Engineer: The target is the head-closure protein: MKKAKISKEIIVIIKATKKPVTIEAVLWDKSGRSQGAMGNFLPSSNRRLDYSNCGTGDCPELYIVTLEGDMHVSVGDYVIKGVQGEFYPCKPDIFKATYDFKEEE

The starting nanobody, numbered sequentially, is: QVQLQESGGGLVQAGGSLRLSCAASGSISDMDPMGWYRQAPGKQREFVAISLEDYTDYAGSVKGRFTISRDNAKNTVYLQMNSLEPEDTAVYYCNVRDGSTHYWGQGTQVTVSA

Structure prediction before any mutation:
């Protein structure tokens, strides 16, 4: 008589290497140049520009609009278009550490 | 220093049109955004339109009715306001952004009567 083999459910740490991809990104620094570039890059359905502080402070503030809510884009961040067309902010140090790129001239 | 002078405000009946002008004095660049904001009584100042280089943008409430244009040779920005509604009543401010610094005009009153 052969015993049925009891399978184990194992939850393990998986090591994986990300497939190389080329992405597009735009630097946000609140300048007119970055705002113009962002307006051409980030569709209006995926962005909100908040001008409410322009009379009293530094403006505009940029948000990436997602189904889960708005993500604030800080000065110096890159806005990345992901491989599935999603947009997200990336800190400048993280961007420089994870991507090879030439700064736009 | 940049100084801004708005003109073209006034009283108009609903459905009418006005054209605002804003002349800038001092050093500004084609890369410096110029735009229009407005403030109705008891409300926060709100964005209306912006023009820089090859980029324009409008508040949703005015899109299709208002047109921003810019004459860089005269350092002047214009706002053509068509199909005006009473809700467009506000003080309209010209803005120039030089890096992180904002320059504002004194404002021009637009009043749209029913």
């Amino acid at each position: 008589m052969k015993k049925a083999k009891i399978s184990k459910e194992i939850i393990v740490i998986i090591k994986a290497t990300k497939k190389p991809v080329t992405i597009e990104a735009v630097l946000w620094d609140k300048s007119g140049r970055s705002q113009g570039a962002m307006g051409n890059f980030l569709p209006s359905s995926n962005r909100r520009l908040d001008y409410s502080n322009c009379g009293t402070g530094d403006c505009p503030e940029l948000y990436i609009v997602t189904l889960e809510g708005d993500m604030h884009v800080s000065v110096g961040d890159y806005v990345i278009k992901g491989v599935q067309g999603e947009f997200y902010p990336c800190k400048p140090d993280i961007f420089k550490a994870t991507y090879d790129f030439k700064e736009e001239e | 220093q940049v100084q801004l002078q708005e003109s073209g405000g006034g009283l108009v009946q609903a459905g009418g049109s006005l054209r605002l002008s804003c002349a800038a004095s001092g050093s500004i660049s084609d890369m410096d955004p110029m735009g229009w904001y407005r403030q109705a009584p008891g409300k926060q100042r709100e964005f209306v339109a912006i023009s820089l280089e090859d980029y324009t943008d409008y508040a949703g409430s005015v899109k299709g009715r208002f047109t921003i244009s810019r004459d860089n040779a005269k350092n002047t920005v214009y706002l053509q306001m068509n199909s005006l509604e009473p809700e467009d009543t506000a003080v309209y401010y010209c803005n120039v952004r030089d890096g992180s610094t904002h320059y504002w005009g004194q404002g021009t009153q637009v009043t749209v009567s029913a």

All structures and binding outcomes here are computed predictions, not measurements.

What does the binder swap H102→I do?

Analyst: H102 sits in CDR3, with unknown partners because the starting design has no reliable pose. The swap is disfavored by the calculation. The variant cannot be placed reliably either, so contacts offer no explanation.

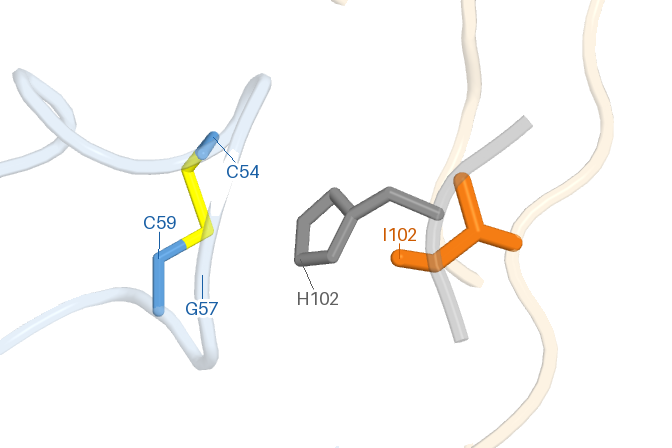
H102→I near target C54, G57 and C59, with the old side chain gray, the new one orange and target residues blue. In every panel, a dashed line is a polar contact in that particular model; the text counts only contacts that most of the models share.

Engineer: What about Y55→D + H102→Y?

Analyst: This changes CDR2 and CDR3, again with no known partners. The pair is expected to hurt. The pose remains uncertain, and neither swap can be blamed alone.

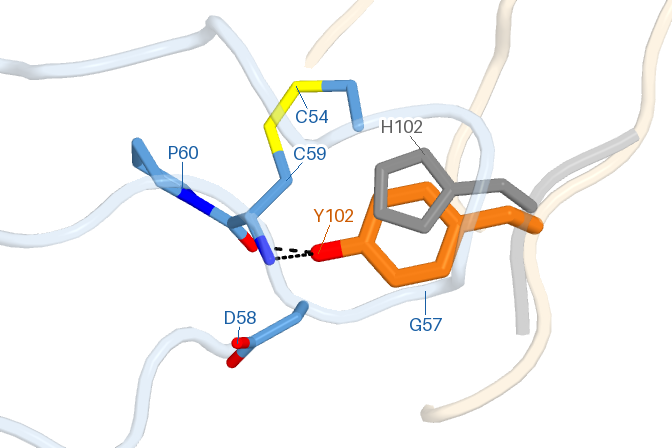
H102→Y near target C54, G57, D58, C59 and P60.

Engineer: And Y55→V alone?

Analyst: A small branched side chain replaces the CDR2 ring. The predicted effect is negative, with no dependable pose to show why.

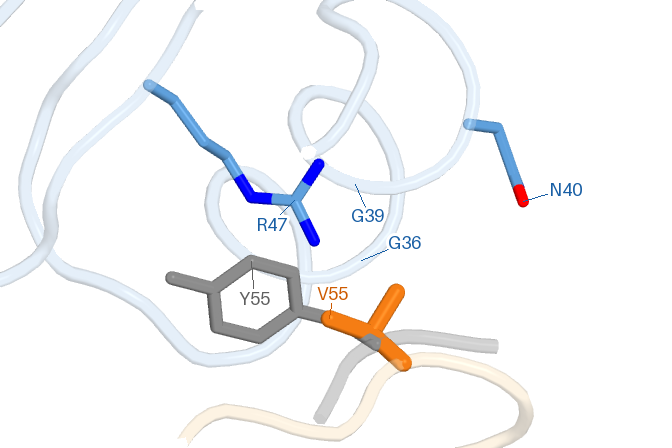
Y55→V near target G36, G39, N40 and R47, with the old binder overlaid on the new pose.

Engineer: How does P33→W fare?

Analyst: This CDR1 proline has no assignable contacts. Tryptophan is expected to help, and the variant becomes the parent sequence. A defined pose emerges, with W33 against target Y51, C54, C59 and P60. Its broad ring plausibly anchors the binder on this largely nonpolar patch.

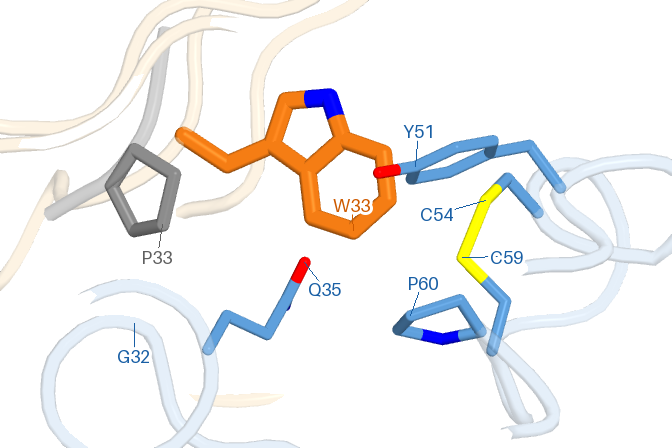
P33→W near target Y51, C54, C59 and P60.

Engineer: What follows from L52→A + Y55→F?

Analyst: In CDR2, L52 touches target G32 and Q35, while Y55 lies against target G36 and G39 and hydrogen-bonds to R47. The pair is predicted to be neutral and is not kept. A52 retains only target G32, and F55, lacking the hydroxyl, shifts to target Q35 and L49. Binder W33 loses target Y51, but gains elsewhere, including a salt bridge from binder R97 to target D58, may compensate.

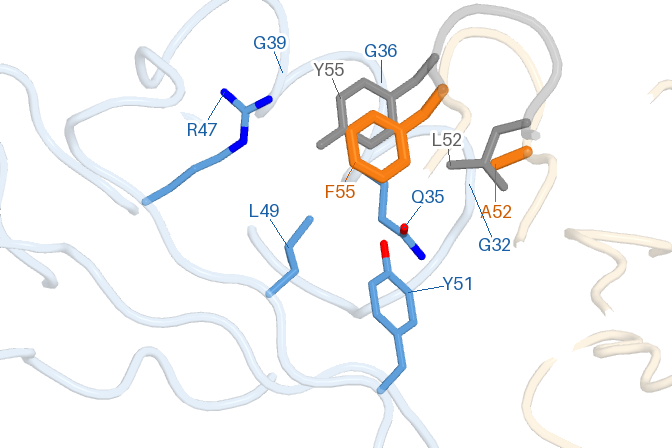
L52→A + Y55→F near target G32, Q35, R47 and L49.

Engineer: And I50→P + R97→Y?

Analyst: I50 in CDR2 rests on target Y51, and R97 in CDR3 hydrogen-bonds to the target backbone at K30 and C59. The calculation strongly disfavors the pair, and the pose becomes uncertain. Proline may distort the binder's strand, though this trial cannot separate the swaps.

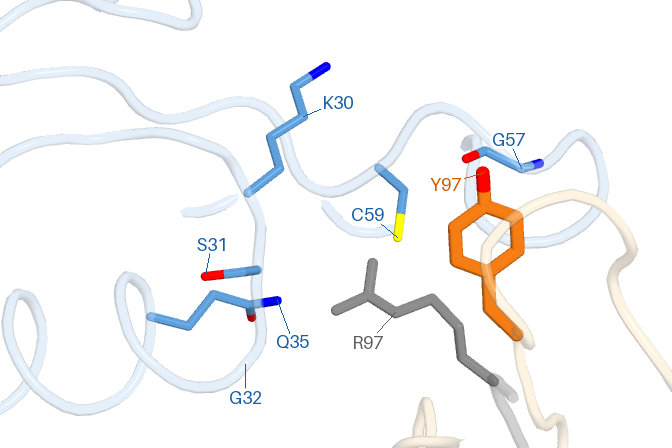
R97→Y overlaid on the earlier pose, near target K30, S31 and C59.

Engineer: What does W33→F do?

Analyst: W33 covers target Y51, C54, C59 and P60. Phenylalanine is predicted to be deleterious. No reliable pose remains, suggesting that the smaller ring cannot span the patch.

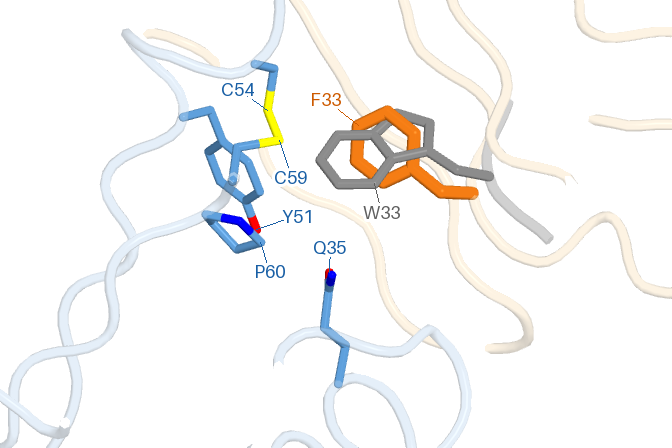
W33→F near target Y51, C54, C59 and P60.

Engineer: How about Y55→E + S100→T?

Analyst: Y55 meets target G36, G39 and R47, while S100 in CDR3 has no consistent partner. The predicted effect is strongly negative, and placement becomes unreliable. Glutamate could in principle pair with target R47, but losing the ring probably matters more, although the second swap may contribute.

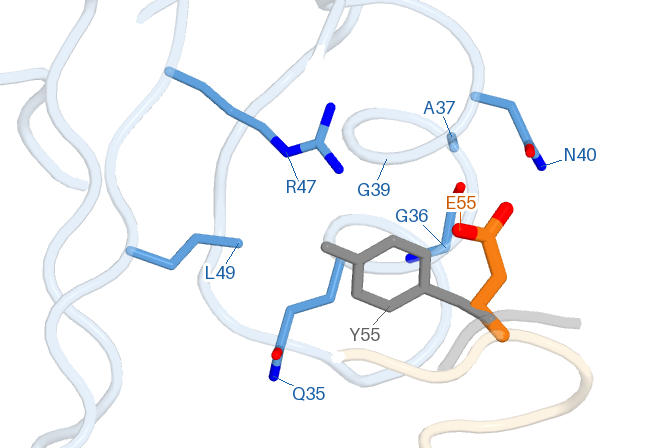
Y55→E overlaid on the earlier pose, near target G36, G39 and R47.

Engineer: And D57→N + S100→Q?

Analyst: D57 in CDR2 hydrogen-bonds to target Y51, and binder S100 makes no lasting contact. The pair is expected to hurt, leaving the pose unresolved. Neutral asparagine may accept that bond less well than aspartate, but its effect is not isolated.

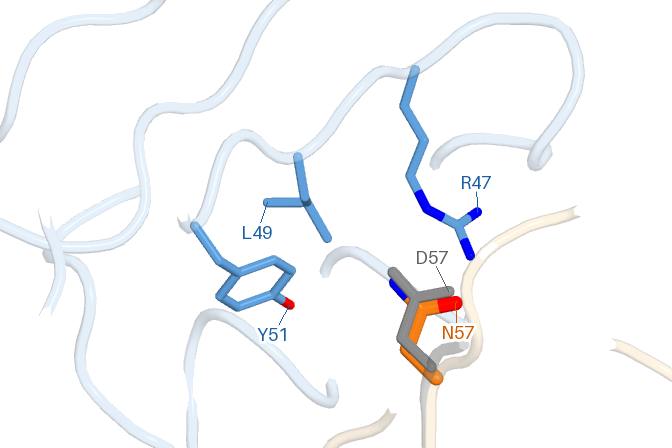
D57→N near target R47, L49 and Y51.

Engineer: What comes of L52→P + Y55→W?

Analyst: L52 contacts target G32 and Q35, and Y55 contacts target G36, G39 and R47. The calculation strongly favors the pair, and both enter the parent sequence. P52 keeps leucine's partners. W55 gives up the hydrogen bond but spreads across target Q35, G36, G39, R47 and L49. Binder E53 gains a salt bridge to target R33, and binder D32 reaches target S31. The target's helical glycines likely leave room for a large flat ring, while proline may stiffen CDR2. The credit belongs to the pair.

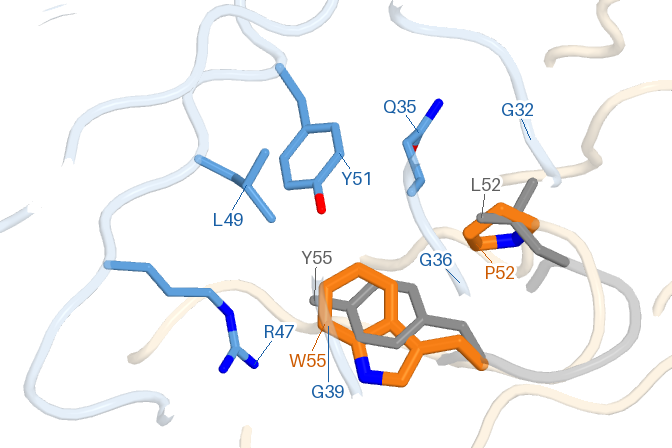
L52→P + Y55→W near target G32, Q35, G36, G39, R47 and L49.

Engineer: What about W55→L + H102→Y?

Analyst: W55 spans the target's helix and strand, while H102 touches target C54 and hydrogen-bonds to its backbone. This is predicted to be highly deleterious. L55 reaches only target G39, and Y102 touches target C54 and G55 without the bond. Either loss could contribute.

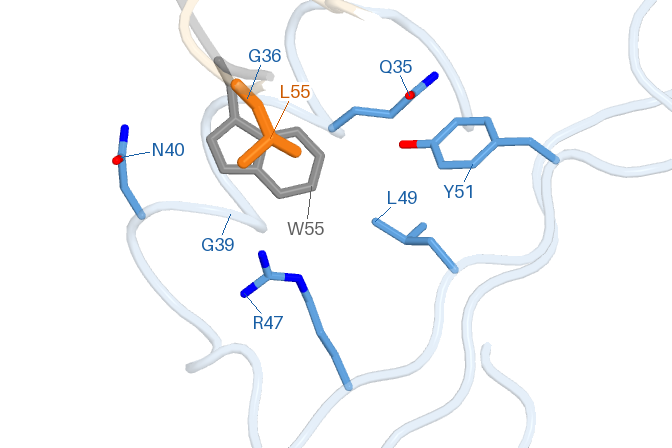
W55→L near target Q35, G36, G39, R47 and L49.

Engineer: And E53→G + W55→Y?

Analyst: E53 in CDR2 pairs with target R33, and W55 covers the target from Q35 across to L49. These swaps are expected to hurt greatly. G53 only grazes target G32. Y55 keeps the helix contacts and hydrogen-bonds to target R47, but misses L49. The lost salt bridge, smaller ring and more flexible loop are all plausible costs.

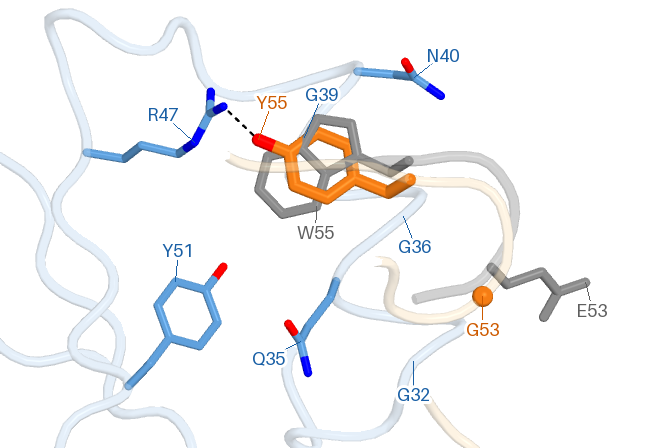
E53→G + W55→Y near target G32, Q35, G36, G39 and R47.

Engineer: What happens with R97→L?

Analyst: R97 bonds to the target backbone at K30 and C59. The predicted effect is strongly negative. Leucine's side chain cannot hydrogen-bond and just brushes target K30, so it seems to offer little in return in this setting.

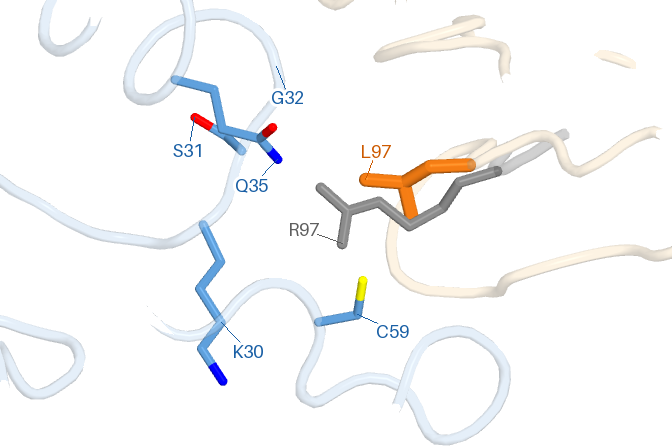
R97→L near target K30, S31 and C59.

Engineer: And D57→L + R97→P?

Analyst: D57 touches and hydrogen-bonds to target Y51, while R97 holds the target backbone. The pair is heavily disfavored, with no trustworthy pose. Both swaps remove polar groups, and proline may also bend CDR3.

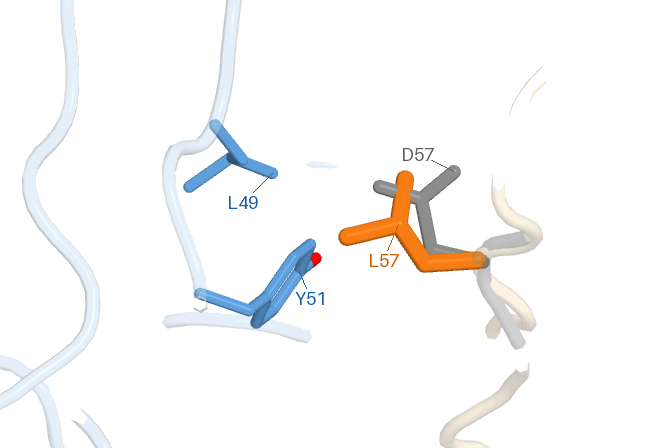
D57→L overlaid on the earlier pose, near target L49 and Y51.

Engineer: How does M34→A + R97→Y fare?

Analyst: M34 in CDR1 has no stable target partner, and R97 bonds to target K30 and C59. The pair is predicted to be beneficial and joins the parent sequence. Neither new residue contacts the target consistently. Binder D32 leaves target S31, but the backbones of binder E53 and D54 gain hydrogen bonds to target G32 and N40, respectively. Repacking within the binder may seat CDR2 better, though neither swap is isolated. Arginine's bonds appear dispensable in this combination.

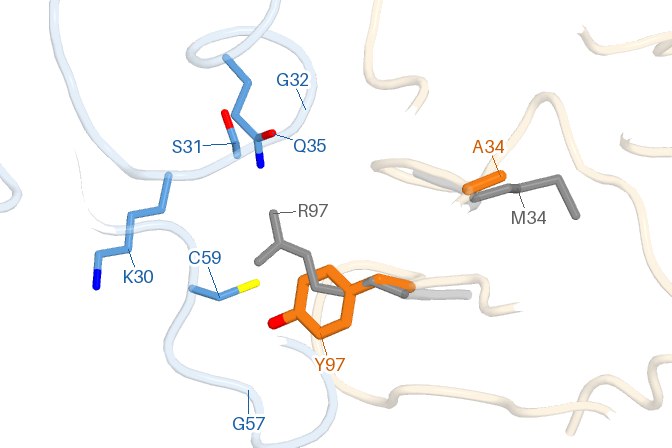
M34→A + R97→Y near target K30, G32, Q35 and C59.

Engineer: What about E53→Q + T101→S?

Analyst: E53 has its salt bridge to target R33 and backbone bond to target G32, while T101 in CDR3 has no regular partner. The predicted effect is neutral, so the parent sequence stays. Q53 keeps the backbone bond and lies against both target residues, suggesting that the charge is not essential.

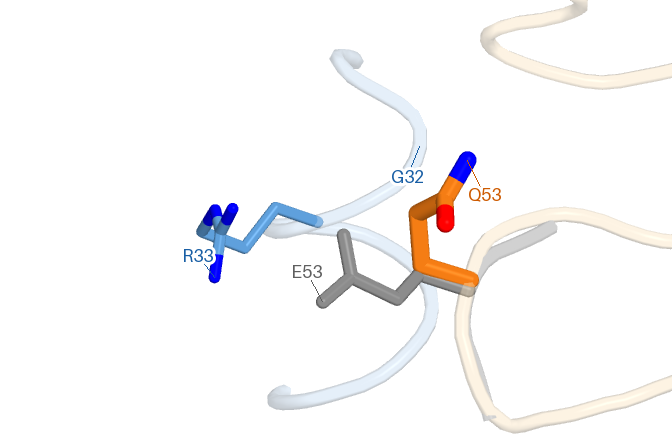
E53→Q near target G32 and R33.

Engineer: And D57→L alone?

Analyst: D57 still touches and hydrogen-bonds to target Y51. Leucine is expected to hurt severely, and the binder can no longer be placed with confidence. It is similarly branched but nonpolar, which points to the carboxylate as the important feature.

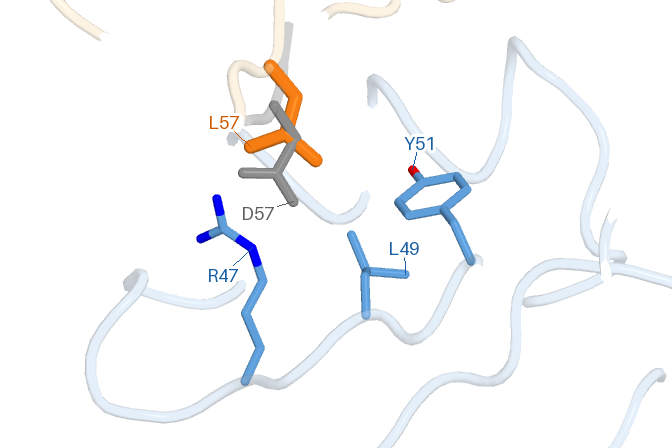
D57→L near target R47, L49 and Y51.

Engineer: Which design comes out best?

Analyst: The one carrying P33→W + M34→A + L52→P + Y55→W + R97→Y is strongly favored over the start and has a confidently modelled interface: QVQLQESGGGLVQAGGSLRLSCAASGSISDMDWAGWYRQAPGKQREFVAISPEDWTDYAGSVKGRFTISRDNAKNTVYLQMNSLEPEDTAVYYCNVYDGSTHYWGQGTQVTVSA

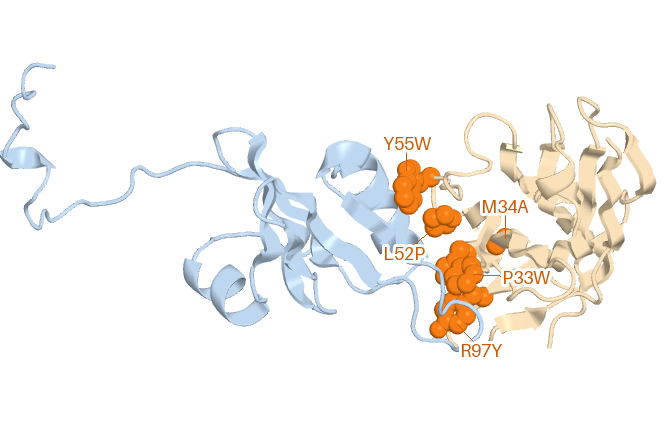
The final complex, with the target pale blue, the binder pale orange and side chains changed from the start as orange spheres.

Engineer: What does this target want from a binder?

Analyst: The predictions favor tryptophan at binder position 33, which ends up against target Q35 and C59, and at 55, over target G36, G39, R47 and L49. They favor aspartate at 57 to hydrogen-bond with target Y51, with binder F47 and I50 packed against that ring. Binder P52 suits the target helix, alongside backbone bonds from 53 and 54, and either glutamate or glutamine appears acceptable at 53. Histidine remains preferred at 102, where it touches target G55 and bonds to the backbone of target G57. Binder A34 and Y97 are supported only as a pair.

The predictions argue against smaller residues at 33, nonaromatic ones at 55, and leucine at 57 or 97. Proline at 50 or 97 also looks risky, although each appears only alongside another swap.